A phenylalanine sits on a strand of our target, a DUF4864 domain-containing protein from Cyanophyceae, amid a surface rich in methionines. Facing it is a helical minibinder of 92 residues. Every structure and binding effect we discuss is computed, and nothing has been measured.

The target sequence is: MSNEITNTDKEAIRRIIIAQIEAFKADDGIQAFLYAAPTIRQQFKSVGNFMRMVRGSYQAVYRPRSVLFGELNEMQGMPAQTVYLMAQTGEIVKAVYLMQQQPSKDWRIAGCFLMPMEEI

The starting binder is: YKEELERLGKLAPPETQKELEELYREVEEKVRKLSSERIKRSLYESARTVYSRAAESVQSKDPEEREVGRAASEFIKTQAKYMIAYLKMLLQ

Structure prediction before any mutation:
Amino acid sequence: MSNEITNTDKEAIRRIIIAQIEAFKADDGIQAFLYAAPTIRQQFKSVGNFMRMVRGSYQAVYRPRSVLFGELNEMQGMPAQTVYLMAQTGEIVKAVYLMQQQPSKDWRIAGCFLMPMEEI
Amino acid sequence: YKEELERLGKLAPPETQKELEELYREVEEKVRKLSSERIKRSLYESARTVYSRAAESVQSKDPEEREVGRAASEFIKTQAKYMIAYLKMLLQ
Repeated sequence: MSNEITNTDKEAIRRIIIAQIEAFKADDGIQAFLYAAPTIRQQFKSVGNFMRMVRGSYQAVYRPRSVLFGELNEMQGMPAQTVYLMAQTGEIVKAVYLMQQQPSKDWRIAGCFLMPMEEI
Repeated sequence: YKEELERLGKLAPPETQKELEELYREVEEKVRKLSSERIKRSLYESARTVYSRAAESVQSKDPEEREVGRAASEFIKTQAKYMIAYLKMLLQ
């Protein structure tokens, strides 16, 4: 269980996710890319390639009309933060952000996958 | 929706097609225990979006766009594996 995650950690995780979304909103690819964990940064050769992937495949993350934080779970030793995003179409999308703590104690996004809504 | 994924699968390069079919099979297996048709549809539509983007980018005549397509496909496959692991956790 996540008994080791403090309220301070929970707030830091939320700030990173919000900061990346704000960077997308400003089209600040350099900042948006920096919030990604090293493994993601290594998968993409450039900030431009990363931003093209996000715009092409993660539109609700790139331009959410609203953001609502859900439960925080743990998966494979990483906090798994549920976030509900309203897409520009008005559709609600459930995203799960996997968070990785760096040696500096800062948090970075190690993954983001989309899930079906629990309610129909 | 399954039918739509099969049609799009025929447009992808052979190696990408095999990987996406395997991902689809893994999702189908885990989704089987979910009772909601809307949840199943949302998962299939997410897979369709991933599949369509990968197929378009990999078949581009622009070498740079093909590289973006390959990188995006690899990233999205990793996220699908995380999604499957997350579904396993919820089913406990």

That phenylalanine is the target's Phe113. The binder's fourth helix covers it with Gln79, Tyr82, Met83 and Tyr86, while the third helix reaches the target's Pro116. Each design modifies the current lead, the best so far. Substituted residues always belong to the binder, and the partners they touch belong to the target.

## Design 1: positions 38, 82 and 86

We begin with Arg38 to Tyr, Tyr82 to Leu and Tyr86 to Leu, and predicted binding is weaker. The original tyrosines both cover the target's Met75 and Phe113, whereas Arg38 only grazes its tail. The variant cannot be placed reliably, so we can only infer that leucines cover this broad patch less well.

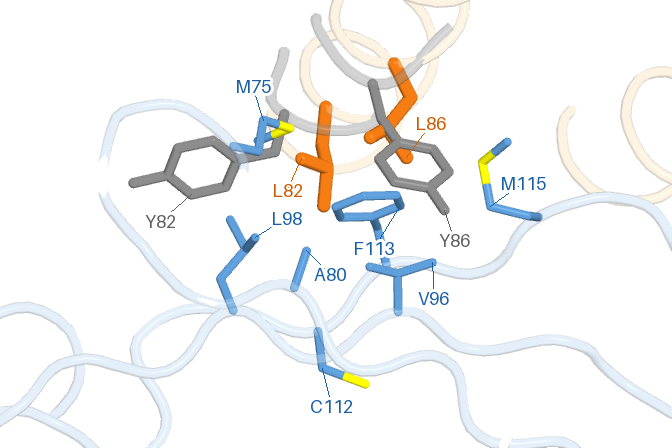
Tyr82 to Leu and Tyr86 to Leu are laid onto the earlier pose near target Met75 and Phe113, with old side chains gray, new ones orange and target residues blue. Only one of the repeated predictions is pictured each time, with dashes for its possible hydrogen bonds; the discussion ignores those that don't recur across predictions.

## Design 2: positions 85 and 86

Ala85 to Ser with Tyr86 to Leu is expected to hurt. Ala85 touches the target's Met75, and Tyr86 spans Met75, Val96, Phe113 and Met115. The new arrangement is uncertain, but both designs so far remove Tyr86, suggesting that its ring matters.

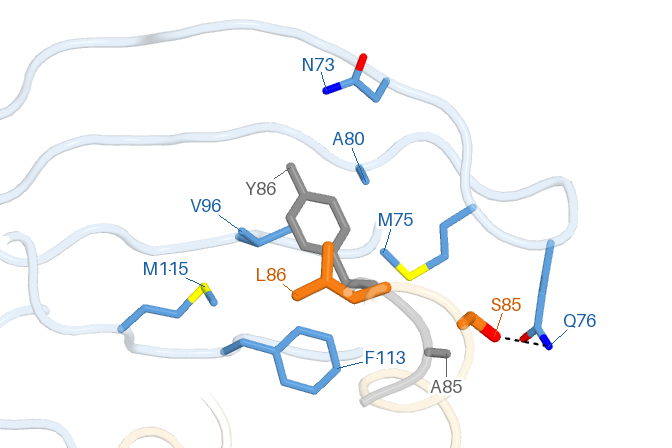
Tyr86 to Leu and Ala85 to Ser appear near target Met75, Val96 and Phe113.

## Design 3: positions 67 and 79

With Glu67 to Leu and Gln79 to His, the binder is predicted to bind much more weakly. Glu67 merely brushes the target's Lys45, but Gln79 hydrogen-bonds to the backbone of Cys112. Histidine may lack the geometry for that bond, though there is no dependable model to check.

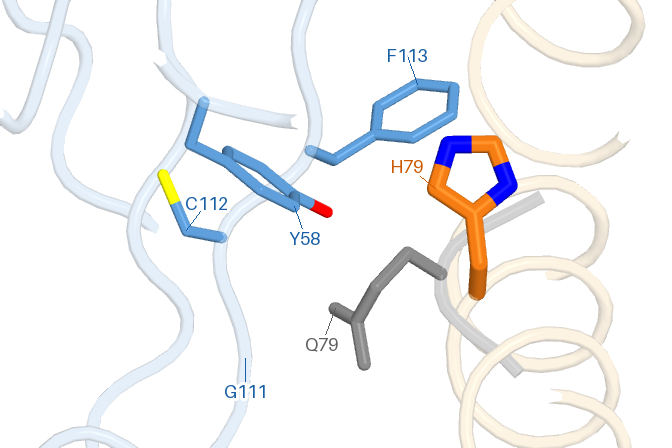
Gln79 to His is shown beside target Gly111, Cys112 and Phe113.

## Design 4: positions 39 and 56

Next come Ile39 to Phe and Glu56 to Asp, and predicted binding is much stronger. Where isoleucine hardly reaches the target's tail, phenylalanine rests against Pro116, Glu118 and Ile120. The binder's Arg38 also gains contact with Glu118, and its Ser42 hydrogen-bonds to it. Position 56 has no lasting contact either way, so the ring is the likelier cause. Both substitutions enter the current lead.

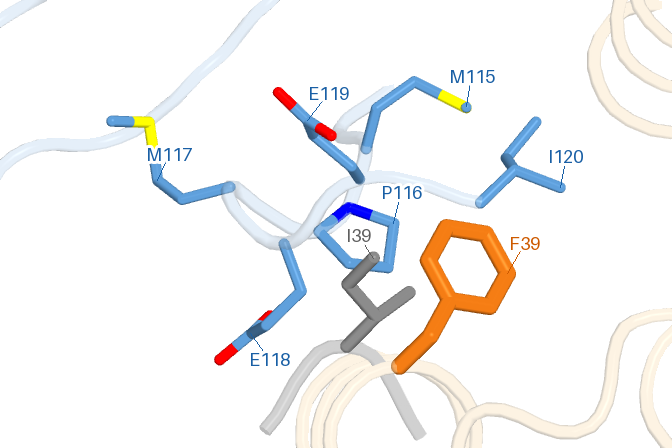
Ile39 to Phe appears with target Pro116, Glu118 and Ile120.

## Design 5: positions 75 and 82

Phe75 to His plus Tyr82 to Glu is predicted to be very damaging. Histidine gains a hydrogen bond to the target's Gln43 but loses Ile40. Glutamate keeps Leu98 and Phe113 but loses Met75 and Met78. Putting polar groups, one of them charged, against these greasy surfaces probably costs more than a hydrogen bond repays.

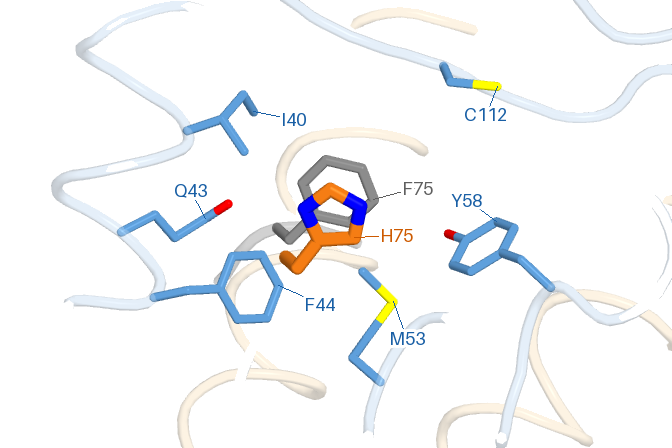
Phe75 to His is shown among target Ile40, Gln43, Phe44 and Tyr58.

## Design 6: positions 53, 72 and 87

Predicted binding is weaker after Arg53 to Met, Ala72 to Arg and Leu87 to Thr. The binder's position 53 gives up its hydrogen bond to the backbone of Gly56, and threonine scarcely reaches Met115. Arg72 touches the target's Met53, as alanine does. A salt bridge from binder Glu64 to target Arg52 also disappears, leaving several possible causes.

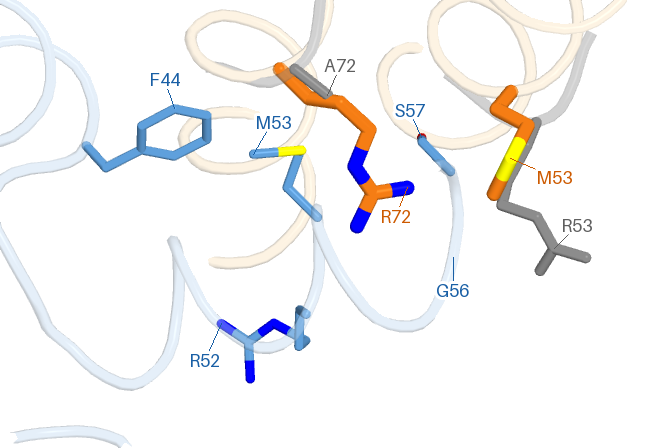
Ala72 to Arg and Arg53 to Met appear near target Met53, Gly56 and Ser57.

## Design 7: positions 39 and 56

Phe39 to Ile together with Asp56 to Leu is expected to hurt. Position 39 lets go of the target's tail, and the hydrogen bond from binder Ser42 to Glu118 goes too. Position 56 again stays out of contact, strengthening the inference that the ring drives the gain in design 4.

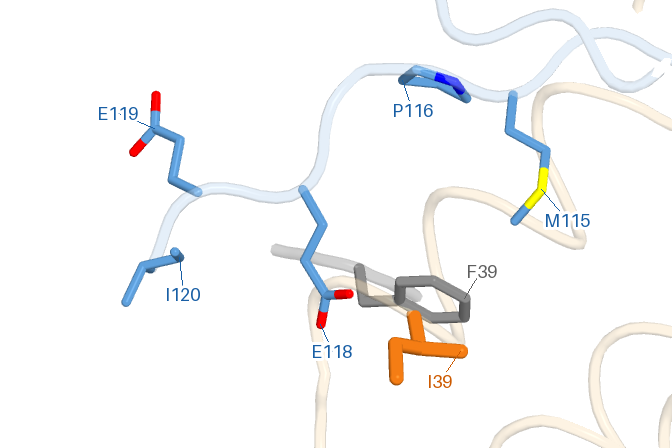
Phe39 to Ile is shown beside target Pro116, Glu118 and Ile120.

## Design 8: positions 79 and 83

Take Gln79 to Trp and Met83 to Tyr, and predicted binding is far weaker. In the current lead, Gln79 bonds to the backbone of Cys112 and Met83 lies on Phe113 and Met115. No trustworthy placement emerges for the variant. Tryptophan may be too bulky for the glutamine's spot, but the two effects are not separated here.

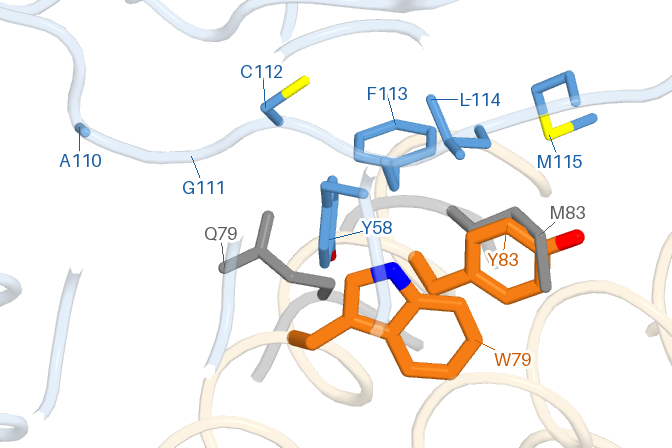
Gln79 to Trp and Met83 to Tyr appear along target Cys112, Phe113 and Met115.

## Design 9: positions 46 and 74

Ser46 to Leu and Glu74 to Tyr are together predicted to be advantageous. Tyrosine settles against the target's Gln43, which glutamate only skims. Position 46 makes no persistent contact, though leucine may steady its helix. Elsewhere contacts are traded, with Phe39 gaining Met115 and Ser42 losing its bond to Glu118. We carry both substitutions forward.

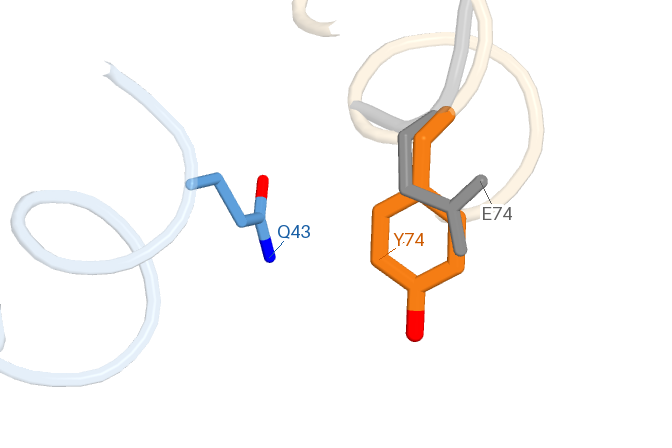
Glu74 to Tyr is shown next to target Gln43.

## Design 10: positions 42 and 85

A binder carrying Ser42 to Gly and Ala85 to Ser is predicted to bind far more weakly. Ser85 gains a hydrogen bond to the target's Gln76, but Gly42 nearly loses Pro116, and Phe39 loses it as well. Glycine has no side chain and tends to loosen helices, so it plausibly undermines the hold on the tail.

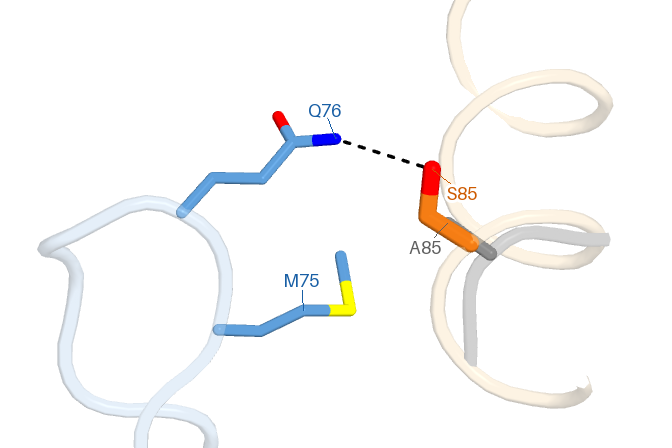
Ala85 to Ser appears beside target Met75 and Gln76.

## Design 11: positions 83 and 85

Met83 to Tyr with Ala85 to Ser is expected to help. Tyrosine lies on the same Phe113 and Met115 as methionine, and position 85 stays at the fringe, so the contacts do not explain the gain. Both join the current lead. This points to Trp79 and Gly42 as the likelier problems in designs 8 and 10.

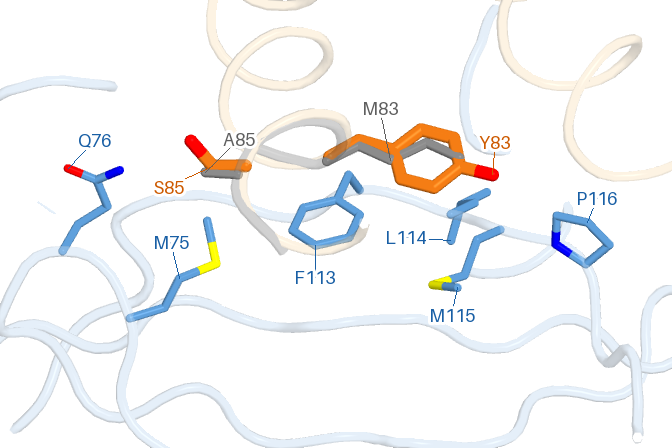
Met83 to Tyr and Ala85 to Ser are shown with target Met75, Gln76, Phe113 and Met115.

## Design 12: positions 42 and 52

Now we have Ser42 to Gly and Ser52 to Asp, a pair predicted to be very damaging. Glycine again largely gives up Pro116. Position 52 has no regular partner before or after, and a salt bridge from binder Glu67 to target Lys45 is lost. Two large setbacks now share Gly42, although neither tests it alone.

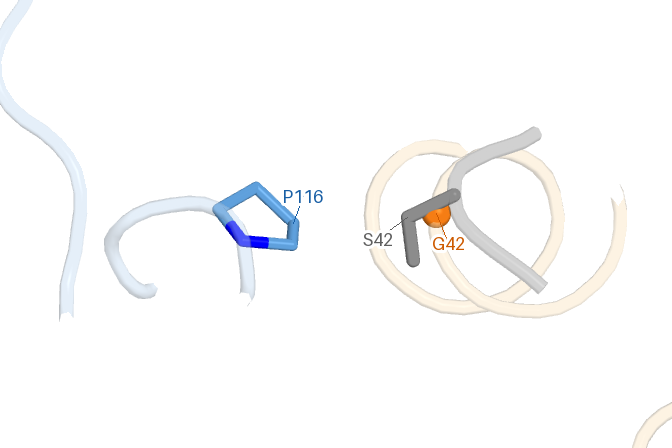
Ser42 to Gly appears opposite target Pro116.

## Design 13: positions 30, 68 and 83

With Lys30 to Met, Val68 to Leu and Tyr83 to Lys, the binder is predicted to bind more tightly. The longer Leu68 keeps Asn49 and Arg52 and adds the target's Met53. Lys83 still lies across Phe113 and Met115, as its long hydrocarbon stem allows, and adds a hydrogen bond to the backbone of Leu114. Met30 has no stable partner, while the binder's Leu34 and Ser35 pick up Ile120. The credit cannot be divided, and all three substitutions are kept.

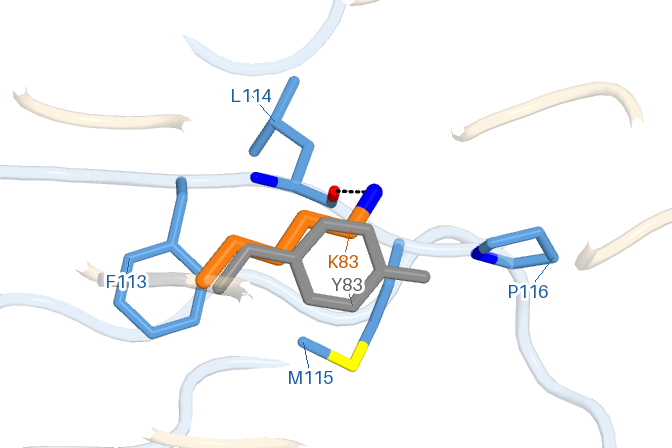
Tyr83 to Lys is shown against target Phe113, Leu114 and Met115.

## Design 14: positions 39 and 75

Phe39 to Pro and Phe75 to Leu make predicted binding much weaker. One lost ring holds the target's tail, and the other sits among Ile40, Phe44, Met53 and Tyr58. The variant's placement is unresolved, but proline could also distort the third helix.

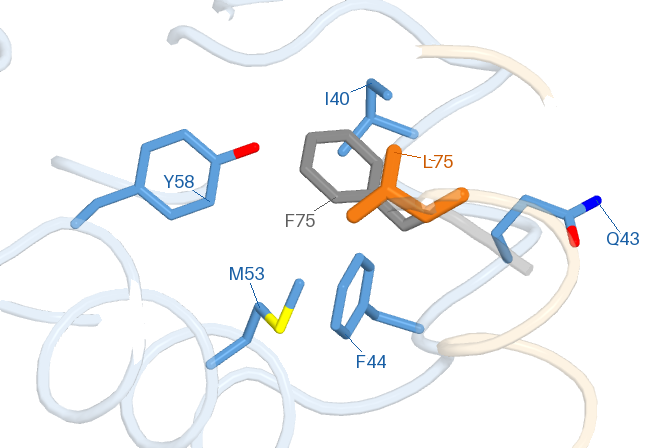
Phe75 to Leu appears among target Ile40, Phe44, Met53 and Tyr58.

## Design 15: positions 67 and 72

Glu67 to Pro combined with Ala72 to Phe is expected to hurt badly. Position 67 loses its faint contacts with Lys45 and Asn49. Phe72 still touches the target's Met53, but the binder's Leu68 no longer does. Crowding by the ring and strain from a proline within the helix are both plausible.

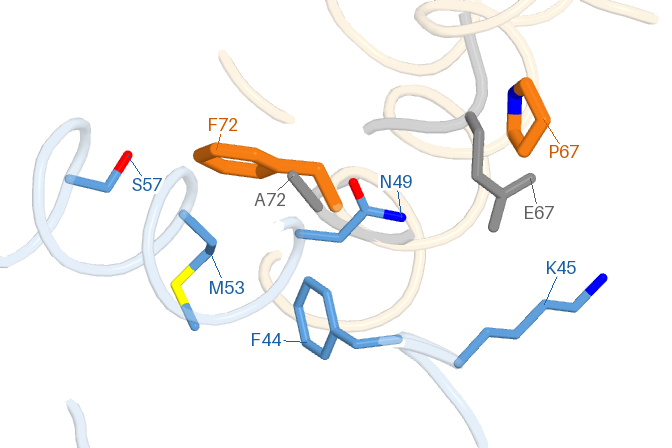
Ala72 to Phe and Glu67 to Pro are shown near target Lys45, Asn49 and Met53.

## Design 16: positions 75 and 91

For Phe75 to Leu with Leu91 to Arg, predicted binding is weaker. Leu75 retains Ile40, Phe44 and Met53 but misses Tyr58, while position 91 touches Ile120 either way. The pocket seems to prefer the reach of an aromatic ring, though the new charge may contribute.

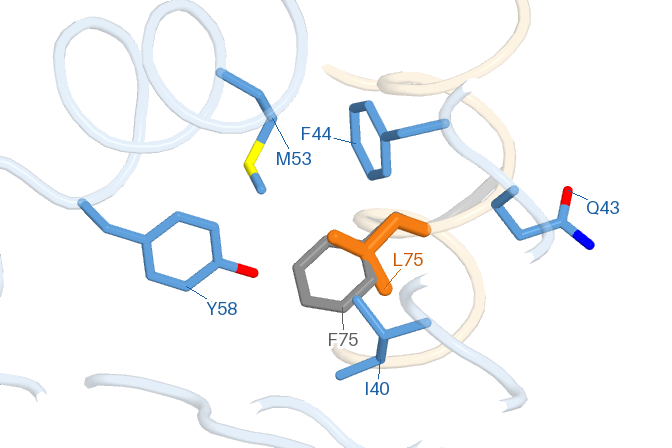
Phe75 to Leu is drawn with target Ile40, Phe44, Met53 and Tyr58.

## Design 17: positions 39 and 75

Phe39 to His and Phe75 to Tyr are predicted to be tolerated, leaving binding about the same. Histidine keeps the tail contacts and adds a hydrogen bond to the backbone of Glu118. Tyrosine preserves the pocket contacts, including Tyr58. Similar flat rings apparently do similar work, and the current lead stays.

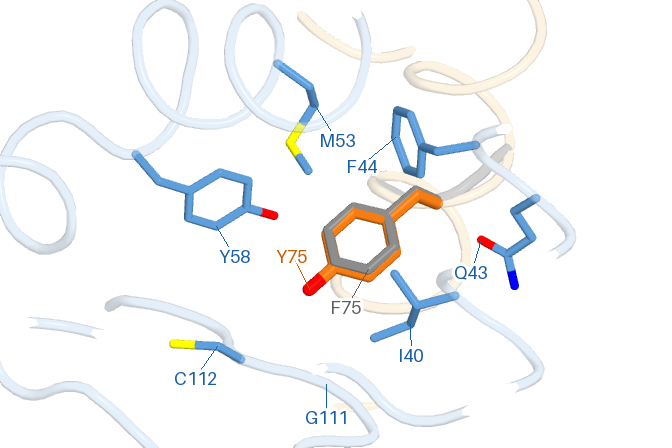
Phe75 to Tyr appears among target Ile40, Phe44, Met53 and Tyr58.

## Design 18: positions 39 and 79

Predicted binding is far weaker with Phe39 to Val and Gln79 to Phe. Valine keeps Pro116 and Ile120 but loses Met115. Phe79 reaches new partners, including Ile40 and Tyr58, yet its side chain cannot hydrogen-bond to the backbone of Cys112. Extra contact seems a poor replacement for that bond, although valine may share the blame.

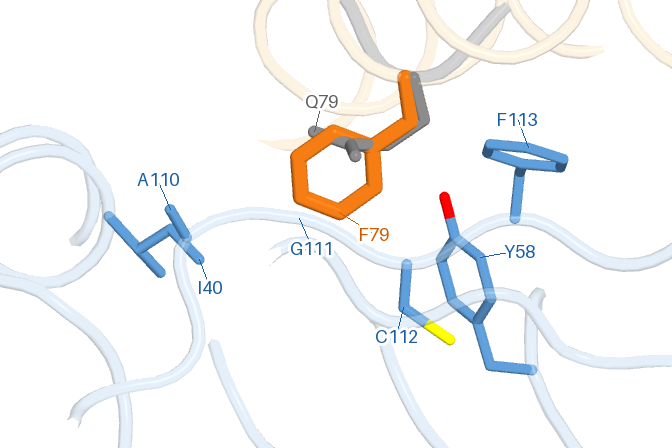
Gln79 to Phe is shown with target Ile40, Tyr58, Gly111 and Cys112.

## What the predictions favor

Design 13 is the best overall, with predicted binding much stronger than at the start. It carries Lys30 to Met, Ile39 to Phe, Ser46 to Leu, Glu56 to Asp, Val68 to Leu, Glu74 to Tyr, Met83 to Lys and Ala85 to Ser.

Its sequence is: YKEELERLGKLAPPETQKELEELYREVEEMVRKLSSERFKRSLYELARTVYSRAADSVQSKDPEERELGRAASYFIKTQAKYKISYLKMLLQ

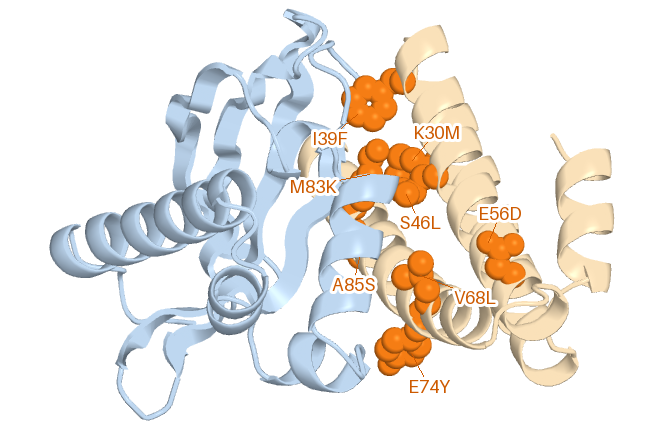
The final complex shows the target in pale blue and the binder in pale orange, with side chains that differ from the start as orange spheres.

Because substitutions come in groups, the lessons for single positions are inferences. The predictions favor a fourth helix that covers the target's hydrophobic surface with rings: phenylalanine or tyrosine at binder position 75, reaching Tyr58, and tyrosines at 82 and 86, over the target's Met75 and Phe113. Among these, they favor side chains that bond to the target's backbone, glutamine at 79 and lysine at 83. Leucine at 68 and tyrosine at 74 extend the contact, with a small alanine at 72. On the third helix, they favor a ring at 39 and serine at 42 to hold the target's tail around Pro116.

They disfavor rings in place of Gln79, leucine in place of the central aromatics, a negative charge at 82, and glycine or proline within the contacting helices.